The target is a GIY-YIG nuclease family protein from Roseivirga pacifica, possibly a single domain of it. Its binding site combines a strand and loop near the N-terminus, neighboring helical surfaces, and the C-terminal tail.

Target sequence: MFFVYVLVSKVDLSTYVGFTSDLEARLKRHNAGETKSLRSKIPLVIAYYEAYRTQEMAIAREQELKKNRSAKERLFNRIFPNGPFV

The binder is a nanobody with this starting sequence: QVQLVESGGGLVQAGGSLRLSCAASGYTVSDRFHGWFRQAPGKEREGVAAMYGYGGYTLYADSVKGRFTISRDKGKNTVYLQMDSLKPEDTATYYCAAGGEDDPGGNYKQWGQGTQVTVSS

Predicted complex (target, then binder):
């Protein structure tokens, strides 16, 4: 299985979209500082993931979430609570 | 050209409430994500609450969840932080921040000057 995941930074509450075949190993590498762009945002936690049977499917979904603002916003509206007075 | 101006800070007793305002200009508040941050003397700046996108979905730090509420008013182009059940540990300078036009959740690009909140016991 190949996973597309969303991380949230405990430091600044920003989000990051990625893909991996091993969620636990990938999260550990992020929190060890191996992703330069995320070093200032550690610790990171997994807020959401989706599983795909092929790497190609996971890559296509990751690219959609990174490149298509509407797709990302639709996902984030489902997985993060809205304020009561929007 | 983008500006963020905070207001609403002050001195309040523990258990009290304050509402911080962040007036935005140069863009529409629903077009970017926003965060509230705080920094106490001798401590690193930390994220407190964030709000993102047209749907206005929200994230909170565990230390303020259930006590603080981020919101916005599109008509006034303003982002708010309602702070209830305040504790002395909430004493800090509070900053409003906004993401960039093309960065819908990654990095904060604009910052206000900050407003002081002091919670006395």
């Amino acid at each position: 299985m190949f996973f597309v995941y969303v991380l949230v930074s405990k430091v600044d509450l920003s989000t990051y979209v990625g893909f991996t075949s091993d969620l636990e190993a990938r999260l550990k590498r992020h929190n060890a500082g191996e992703t330069k762009s995320l070093r200032s945002k550690i610790p990171l936690v997994i807020a959401y993931y989706e599983a795909y049977r092929t790497q190609e499917m996971a890559i296509a979904r990751e690219q959609e979430l990174k490149k298509n603002r509407s797709a990302k916003e639709r996902l984030f509206n489902r997985i993060f609570p809205n304020g009561p007075f929007v | 050209q983008v500006q963020l101006v905070e207001s609403g800070g002050g001195l309040v007793q523990a258990g009290g409430s304050l509402r911080l305002s962040c007036a935005a200009s140069g863009y529409t508040v629903s077009d970017r994500f926003h965060g509230w941050f705080r920094q106490a003397p001798g401590k690193e700046r930390e994220g407190v609450a964030a709000m993102y996108g047209y749907g206005g979905y929200t994230l909170y730090a565990d230390s303020v969840k259930g006590r603080f509420t981020i919101s916005r008013d599109k008509g006034k182009n303003t982002v708010y932080l309602q702070m209830d059940s305040l504790k002395p540990e909430d004493t800090a300078t509070y900053y409003c921040a906004a993401g960039g036009e093309d960065d819908p959740g990654g990095n904060y690009k604009q910052w206000g000057q900050g407003t002081q909140v002091t919670v006395s016991s």

Numbering runs sequentially along each chain and follows no antibody scheme. All structures and binding effects here are computed, not measured.

At the outset, the binder's CDR2 rests Ala50, Tyr57 and Leu59 against a largely hydrophobic patch that includes target Val8, Leu13, Phe76 and Phe80. Its CDR3 reaches target Asp12, Thr15 and Lys41. Each candidate is built on the running best, initially the starting design.

The first candidate is Glu101→Asp, and predicted binding holds. This CDR3 glutamate only grazes target Arg69, so shortening it while keeping the charge may cost little, although the variant's placement is uncertain. The edit is not kept.

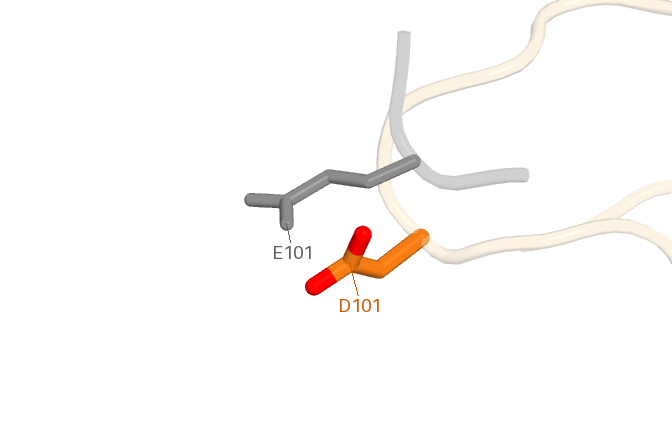
Glu101→Asp, with the old side chain gray and the new one orange; target residues, blue in close-ups, are too distant to appear here. Here and below, any dashes link polar atoms that lie close in one sampled model; a bond that most other predictions lack is treated as absent in the text.

With Tyr54→Leu, modelled binding comes out about equal to the running best. The CDR2 tyrosine skims target Glu73, whereas leucine lies against it and hydrogen-bonds to it through the backbone. Contacts appear elsewhere with target Gly83 and Pro84, while binder Tyr57 leaves target Asn77. The rearrangement brings no clear benefit, and the starting design stays.

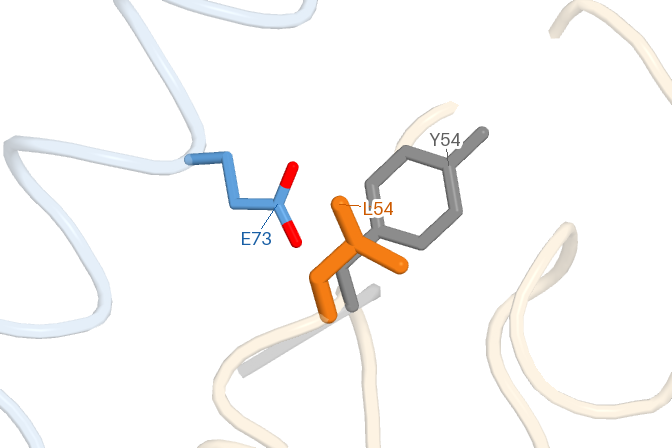
Tyr54→Leu beside target Glu73.

If Leu59→Phe is engineered into this binder, the target is expected to find it a looser partner. Leucine in CDR2 nestles against target Val8 and Phe80, and the variant cannot be placed reliably. A rigid ring may be too bulky here despite being hydrophobic. Leucine remains.

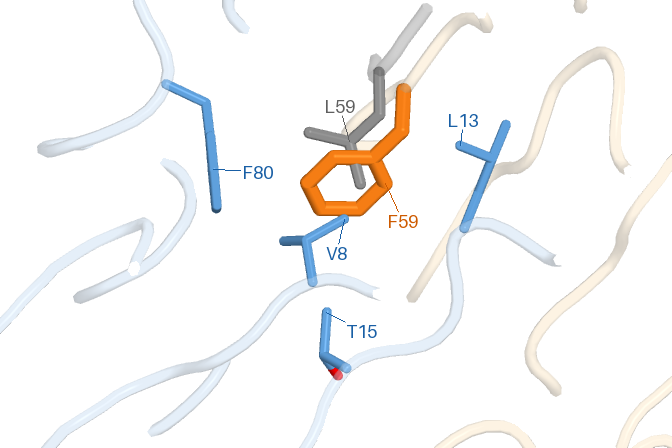
Leu59→Phe among target Val8, Leu13, Thr15 and Phe80.

According to the model, Tyr57→Arg/Glu101→Asp/Tyr108→Gly likely diminishes binding. The edits remove the CDR2 ring that lies on target Phe76, Asn77 and Phe80, and the CDR3 ring that covers target Asp12. No dependable complex emerges. Lost aromatic packing is a plausible cause, but no single edit can be blamed, and all are dropped.

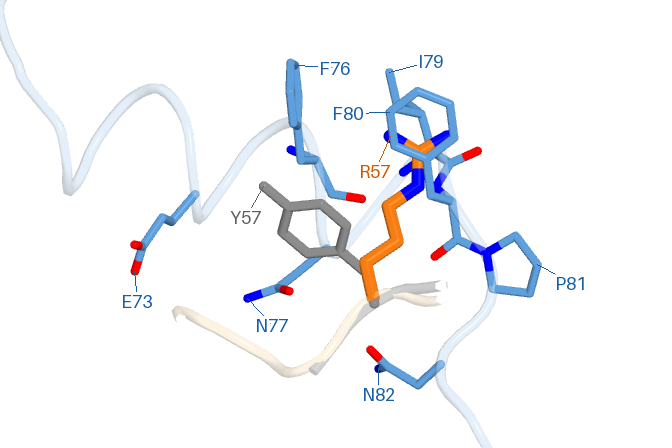
Tyr57→Arg, overlaid on the earlier design's pose, near target Phe76, Asn77 and Phe80.

Consider Tyr108→Asn, which is predicted to hurt binding. The tyrosine leans on target Asp12 and hydrogen-bonds to its backbone. Asparagine can also form hydrogen bonds, but probably lacks the reach and surface to substitute; its own contacts are unresolved. Tyrosine stays.

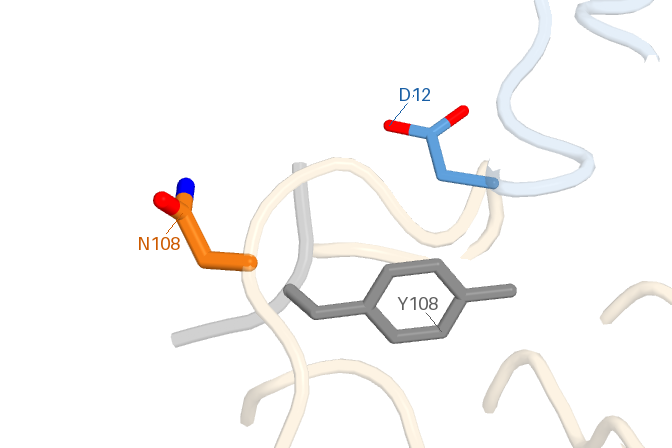
Tyr108→Asn beside target Asp12.

The candidate Gly56→Val shows a loss in computed affinity. This CDR2 glycine sits at the fringe of target Asn77 and Asn82, and the variant has no reliable placement. Those faint contacts do not explain the loss, though valine may crowd the loop or restrict its backbone. The edit is discarded.

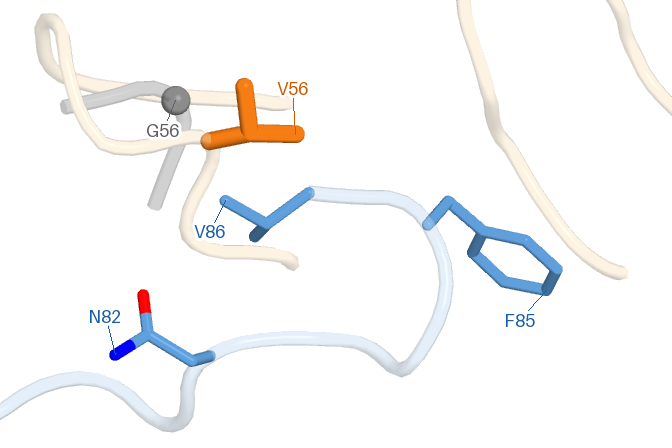
Gly56→Val near target Asn82, Phe85 and Val86.

Next is Asn107→His, for which predicted binding holds steady. The CDR3 asparagine only brushes target Lys41, so there may be little to lose. Where histidine would sit is uncertain, and the running best is unchanged.

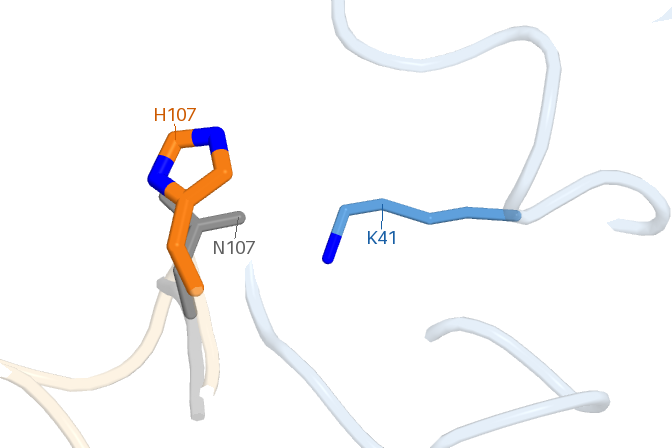
Asn107→His beside target Lys41.

With Tyr108→Ser, modelled binding comes out weaker than for the running best. The ring that meets target Asp12 is gone again, and no trustworthy arrangement replaces it. Together with the asparagine result, this suggests that a small polar group cannot do the tyrosine's job. Serine is rejected.

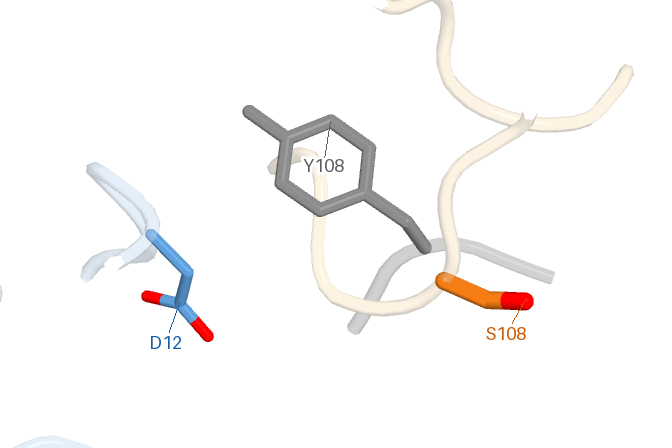
Tyr108→Ser beside target Asp12.

If Met51→Gly is introduced, the target is expected to find the binder a tighter partner. Methionine in CDR2 has no lasting target contact, and glycine only just reaches target Phe85. The larger changes are nearby: binder Gly55, Gly56 and Thr58 gain backbone hydrogen bonds to target Asn77, Phe85 and Asn82, respectively, while Thr58 gives up a bond to the backbone of target Pro81. Removing the side chain may let CDR2 settle against the tail. This candidate becomes the running best.

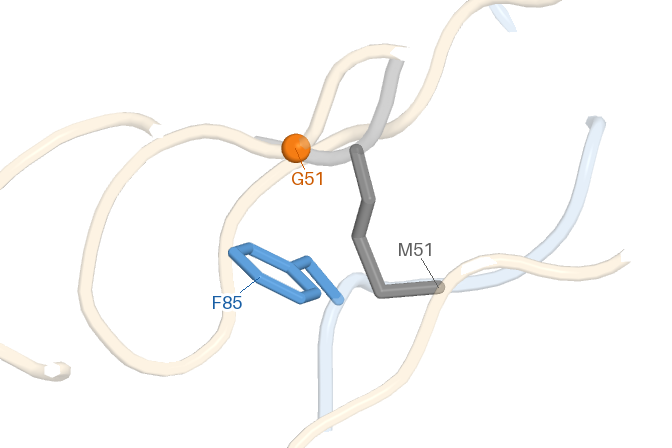
Met51→Gly near target Phe85.

The model indicates that Leu59→Tyr likely diminishes binding greatly. Leucine's fit against target Val8 and Phe80 gives way to an uncertain placement. As with phenylalanine, the ring may be too large, and burying a hydroxyl could add a further cost. Leucine is retained.

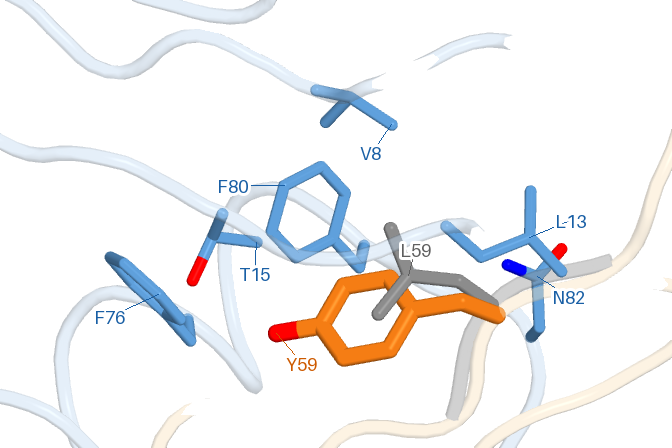
Leu59→Tyr, overlaid on the earlier design's pose, among target Val8, Leu13, Phe76 and Phe80.

Take Ala50→Tyr/Gly106→Asp/Tyr108→Arg, which is predicted to hurt binding severely. In the running best, Ala50 touches target Leu13, the Gly106 backbone bonds to target Lys41, and Tyr108 now only grazes target Asp12. Added bulk or new charges could disturb these contacts, but the variant cannot be positioned with confidence and the effects cannot be separated. None of the edits is kept.

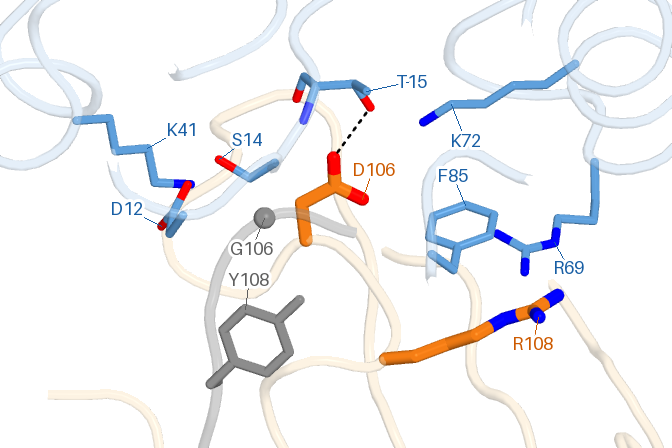
Gly106→Asp/Tyr108→Arg with target residues including Asp12, Ser14, Thr15 and Lys41.

The candidate Gly51→Lys shows a loss in computed affinity. Lysine finds no stable partner, the light touch on target Phe85 disappears, and so do the backbone bonds to target Asn77, Asn82 and Phe85 that arrived with glycine. This reversal supports the idea that a long side chain here hinders the loop's fit. Glycine stays.

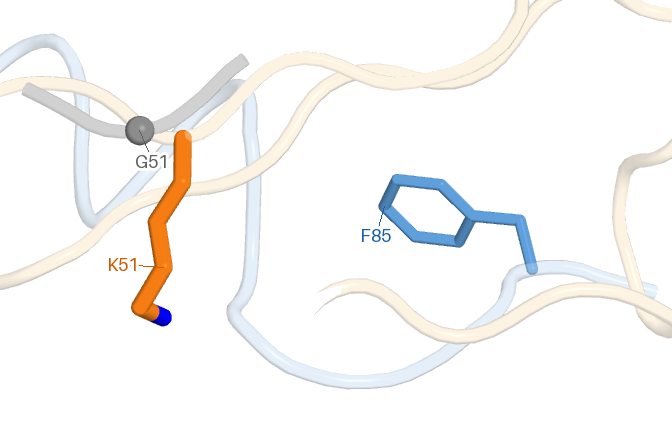
Gly51→Lys near target Phe85.

The next edit is Leu59→Ile, and predicted binding improves. Leucine contacts target Val8 and Phe80, whereas isoleucine contacts target Leu13 and Phe80. Binder Tyr57 trades target Phe80 for Glu73, and binder Gly55 loses its bond to target Asn77. Isoleucine keeps leucine's size but branches closer to the backbone, which may suit a patch where larger rings fare poorly. The edit joins Met51→Gly in the running best.

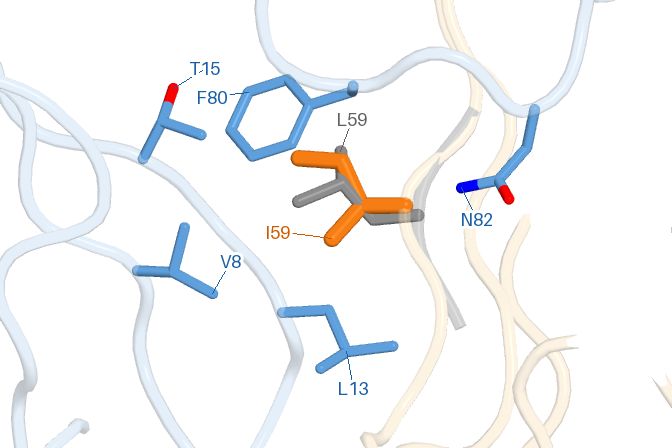
Leu59→Ile among target Val8, Leu13, Thr15 and Phe80.

With His34→Asn, modelled binding comes out weaker than for the running best. The CDR1 histidine lightly touches target Phe85, while asparagine makes no persistent contact. Binder Tyr52 and Gly106 lose hydrogen bonds to target Leu13 and Lys41, respectively. A regained bond to target Asn77 and a salt bridge to target Arg69 apparently fail to compensate. Histidine may help position the neighboring loops, and it is retained.

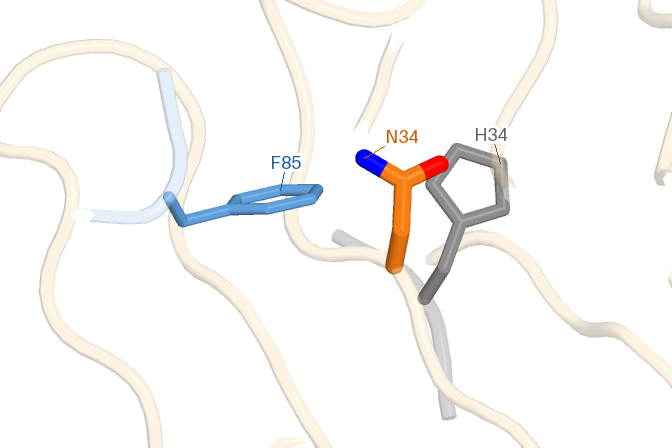
His34→Asn near target Phe85.

If Tyr54→Arg/Tyr57→Phe/Glu101→Asp is built in, the target is expected to find the binder a tighter partner. Tyr57 lies against target Glu73 and Phe76, whereas Phe57 spans target Phe76, Asn77 and Phe80. Position 54 shifts its glancing contact from target Arg69 to Glu73, and position 101 has no steady contact before or after. Hydrogen bonds form from binder Gly56 to target Gly83 and from binder Thr58 to target Pro81, as some other tail contacts lapse. Shedding the hydroxyl may seat the ring better, and arginine may complement the nearby glutamate, but no edit can be credited alone. All three are carried forward.

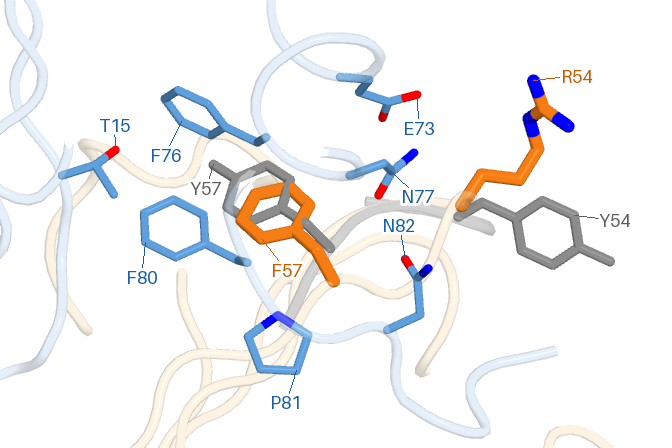
Tyr54→Arg/Tyr57→Phe near target Glu73, Phe76, Asn77 and Phe80.

By the model's account, Gly106→Pro likely diminishes binding sharply. Proline keeps the backbone bond to target Lys41 and adds contact with target Ser14. Elsewhere, however, binder Asp103 loses its salt bridge to target Lys72, and binder Gly56 and Lys74 release target Gly83 and Val86. Proline's constrained backbone may reshape CDR3 and shift the whole binder, outweighing the local gain. Glycine remains.

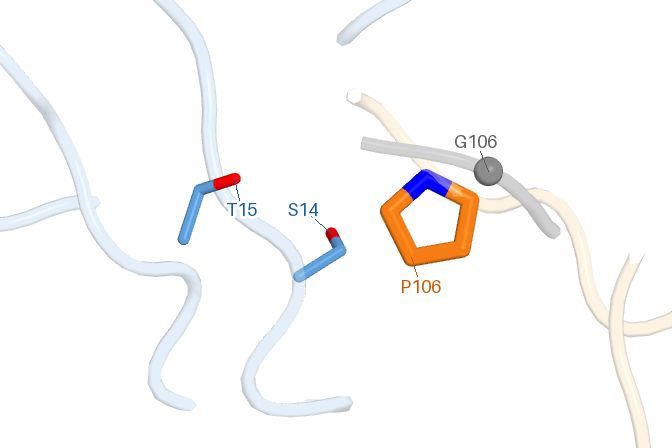
Gly106→Pro beside target Ser14 and Thr15.

Now consider Asp102→Ala, which is predicted to hurt binding. This CDR3 aspartate forms a salt bridge with target Arg69, while also lying near the like-charged target Glu73. Alanine engages neither, so the bridge appears to be worth more than the repulsion costs. Aspartate stays.

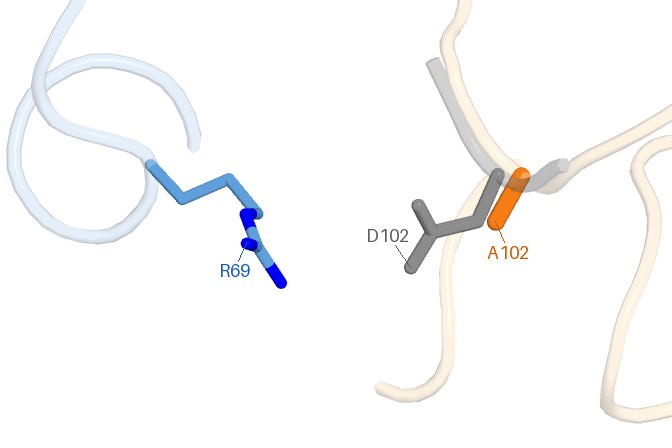
Asp102→Ala beside target Arg69.

The candidate Ala50→Met/Phe57→Tyr/Gly106→Pro shows a loss in computed affinity. Methionine preserves contact with target Leu13, but Tyr57 holds only target Phe76, and Pro106 meets target Ser14 without bonding to target Lys41. Binder Arg72 gains a bond to the backbone of target Phe85, while the links to target Lys72, Gly83 and Val86 vanish, as they do with proline alone. Proline therefore probably contributes, though the other edits' roles are unclear. The candidate is set aside.

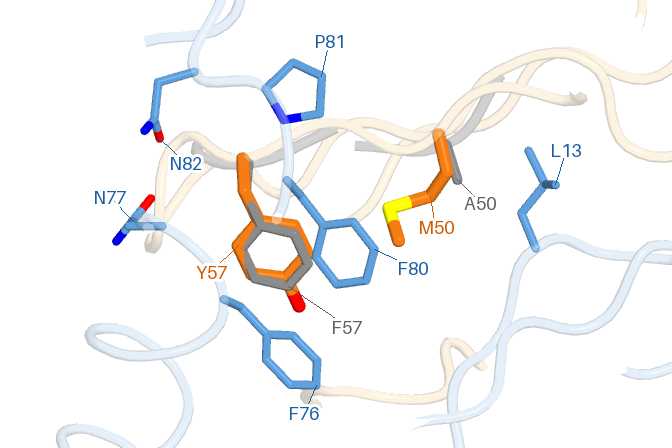
Ala50→Met/Phe57→Tyr near target Leu13, Phe76, Asn77 and Phe80.

The best design overall carries Met51→Gly/Tyr54→Arg/Tyr57→Phe/Leu59→Ile/Glu101→Asp. It is predicted to bind far better than the starting design, with a confidently modelled interface.

Final sequence: QVQLVESGGGLVQAGGSLRLSCAASGYTVSDRFHGWFRQAPGKEREGVAAGYGRGGFTIYADSVKGRFTISRDKGKNTVYLQMDSLKPEDTATYYCAAGGDDDPGGNYKQWGQGTQVTVSS

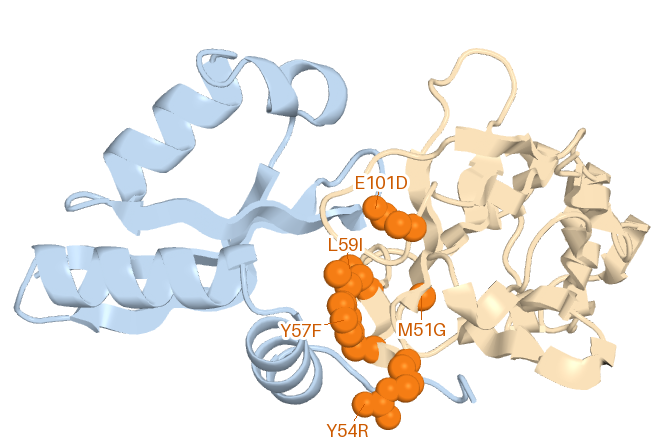
The final complex, with the target pale blue, the binder pale orange and the side chains that differ from the start as orange spheres.

The predictions favor a binder whose CDR2 covers target Val8, Leu13, Phe76 and Phe80 with closely fitting hydrophobic groups: alanine at 50, isoleucine at 59 and an aromatic ring at 57, where phenylalanine is supported only in combination with other edits. Glycines at binder 51 and 56 appear to help the loop hydrogen-bond along the target's tail, together with Thr58, while the framework contacts target Pro84, Phe85 and Val86.

In CDR3, they favor aspartates at 102 and 103 facing target Arg69 and Lys72, Pro104 against target Thr15 and Phe76, glycine at 106 by target Lys41, and tyrosine at 108 over target Asp12. The binder changes they disfavor are aromatic rings at 59, long side chains at 51, valine at 56, proline at 106, small polar residues at 108, asparagine at 34 and removal of the charge at 102.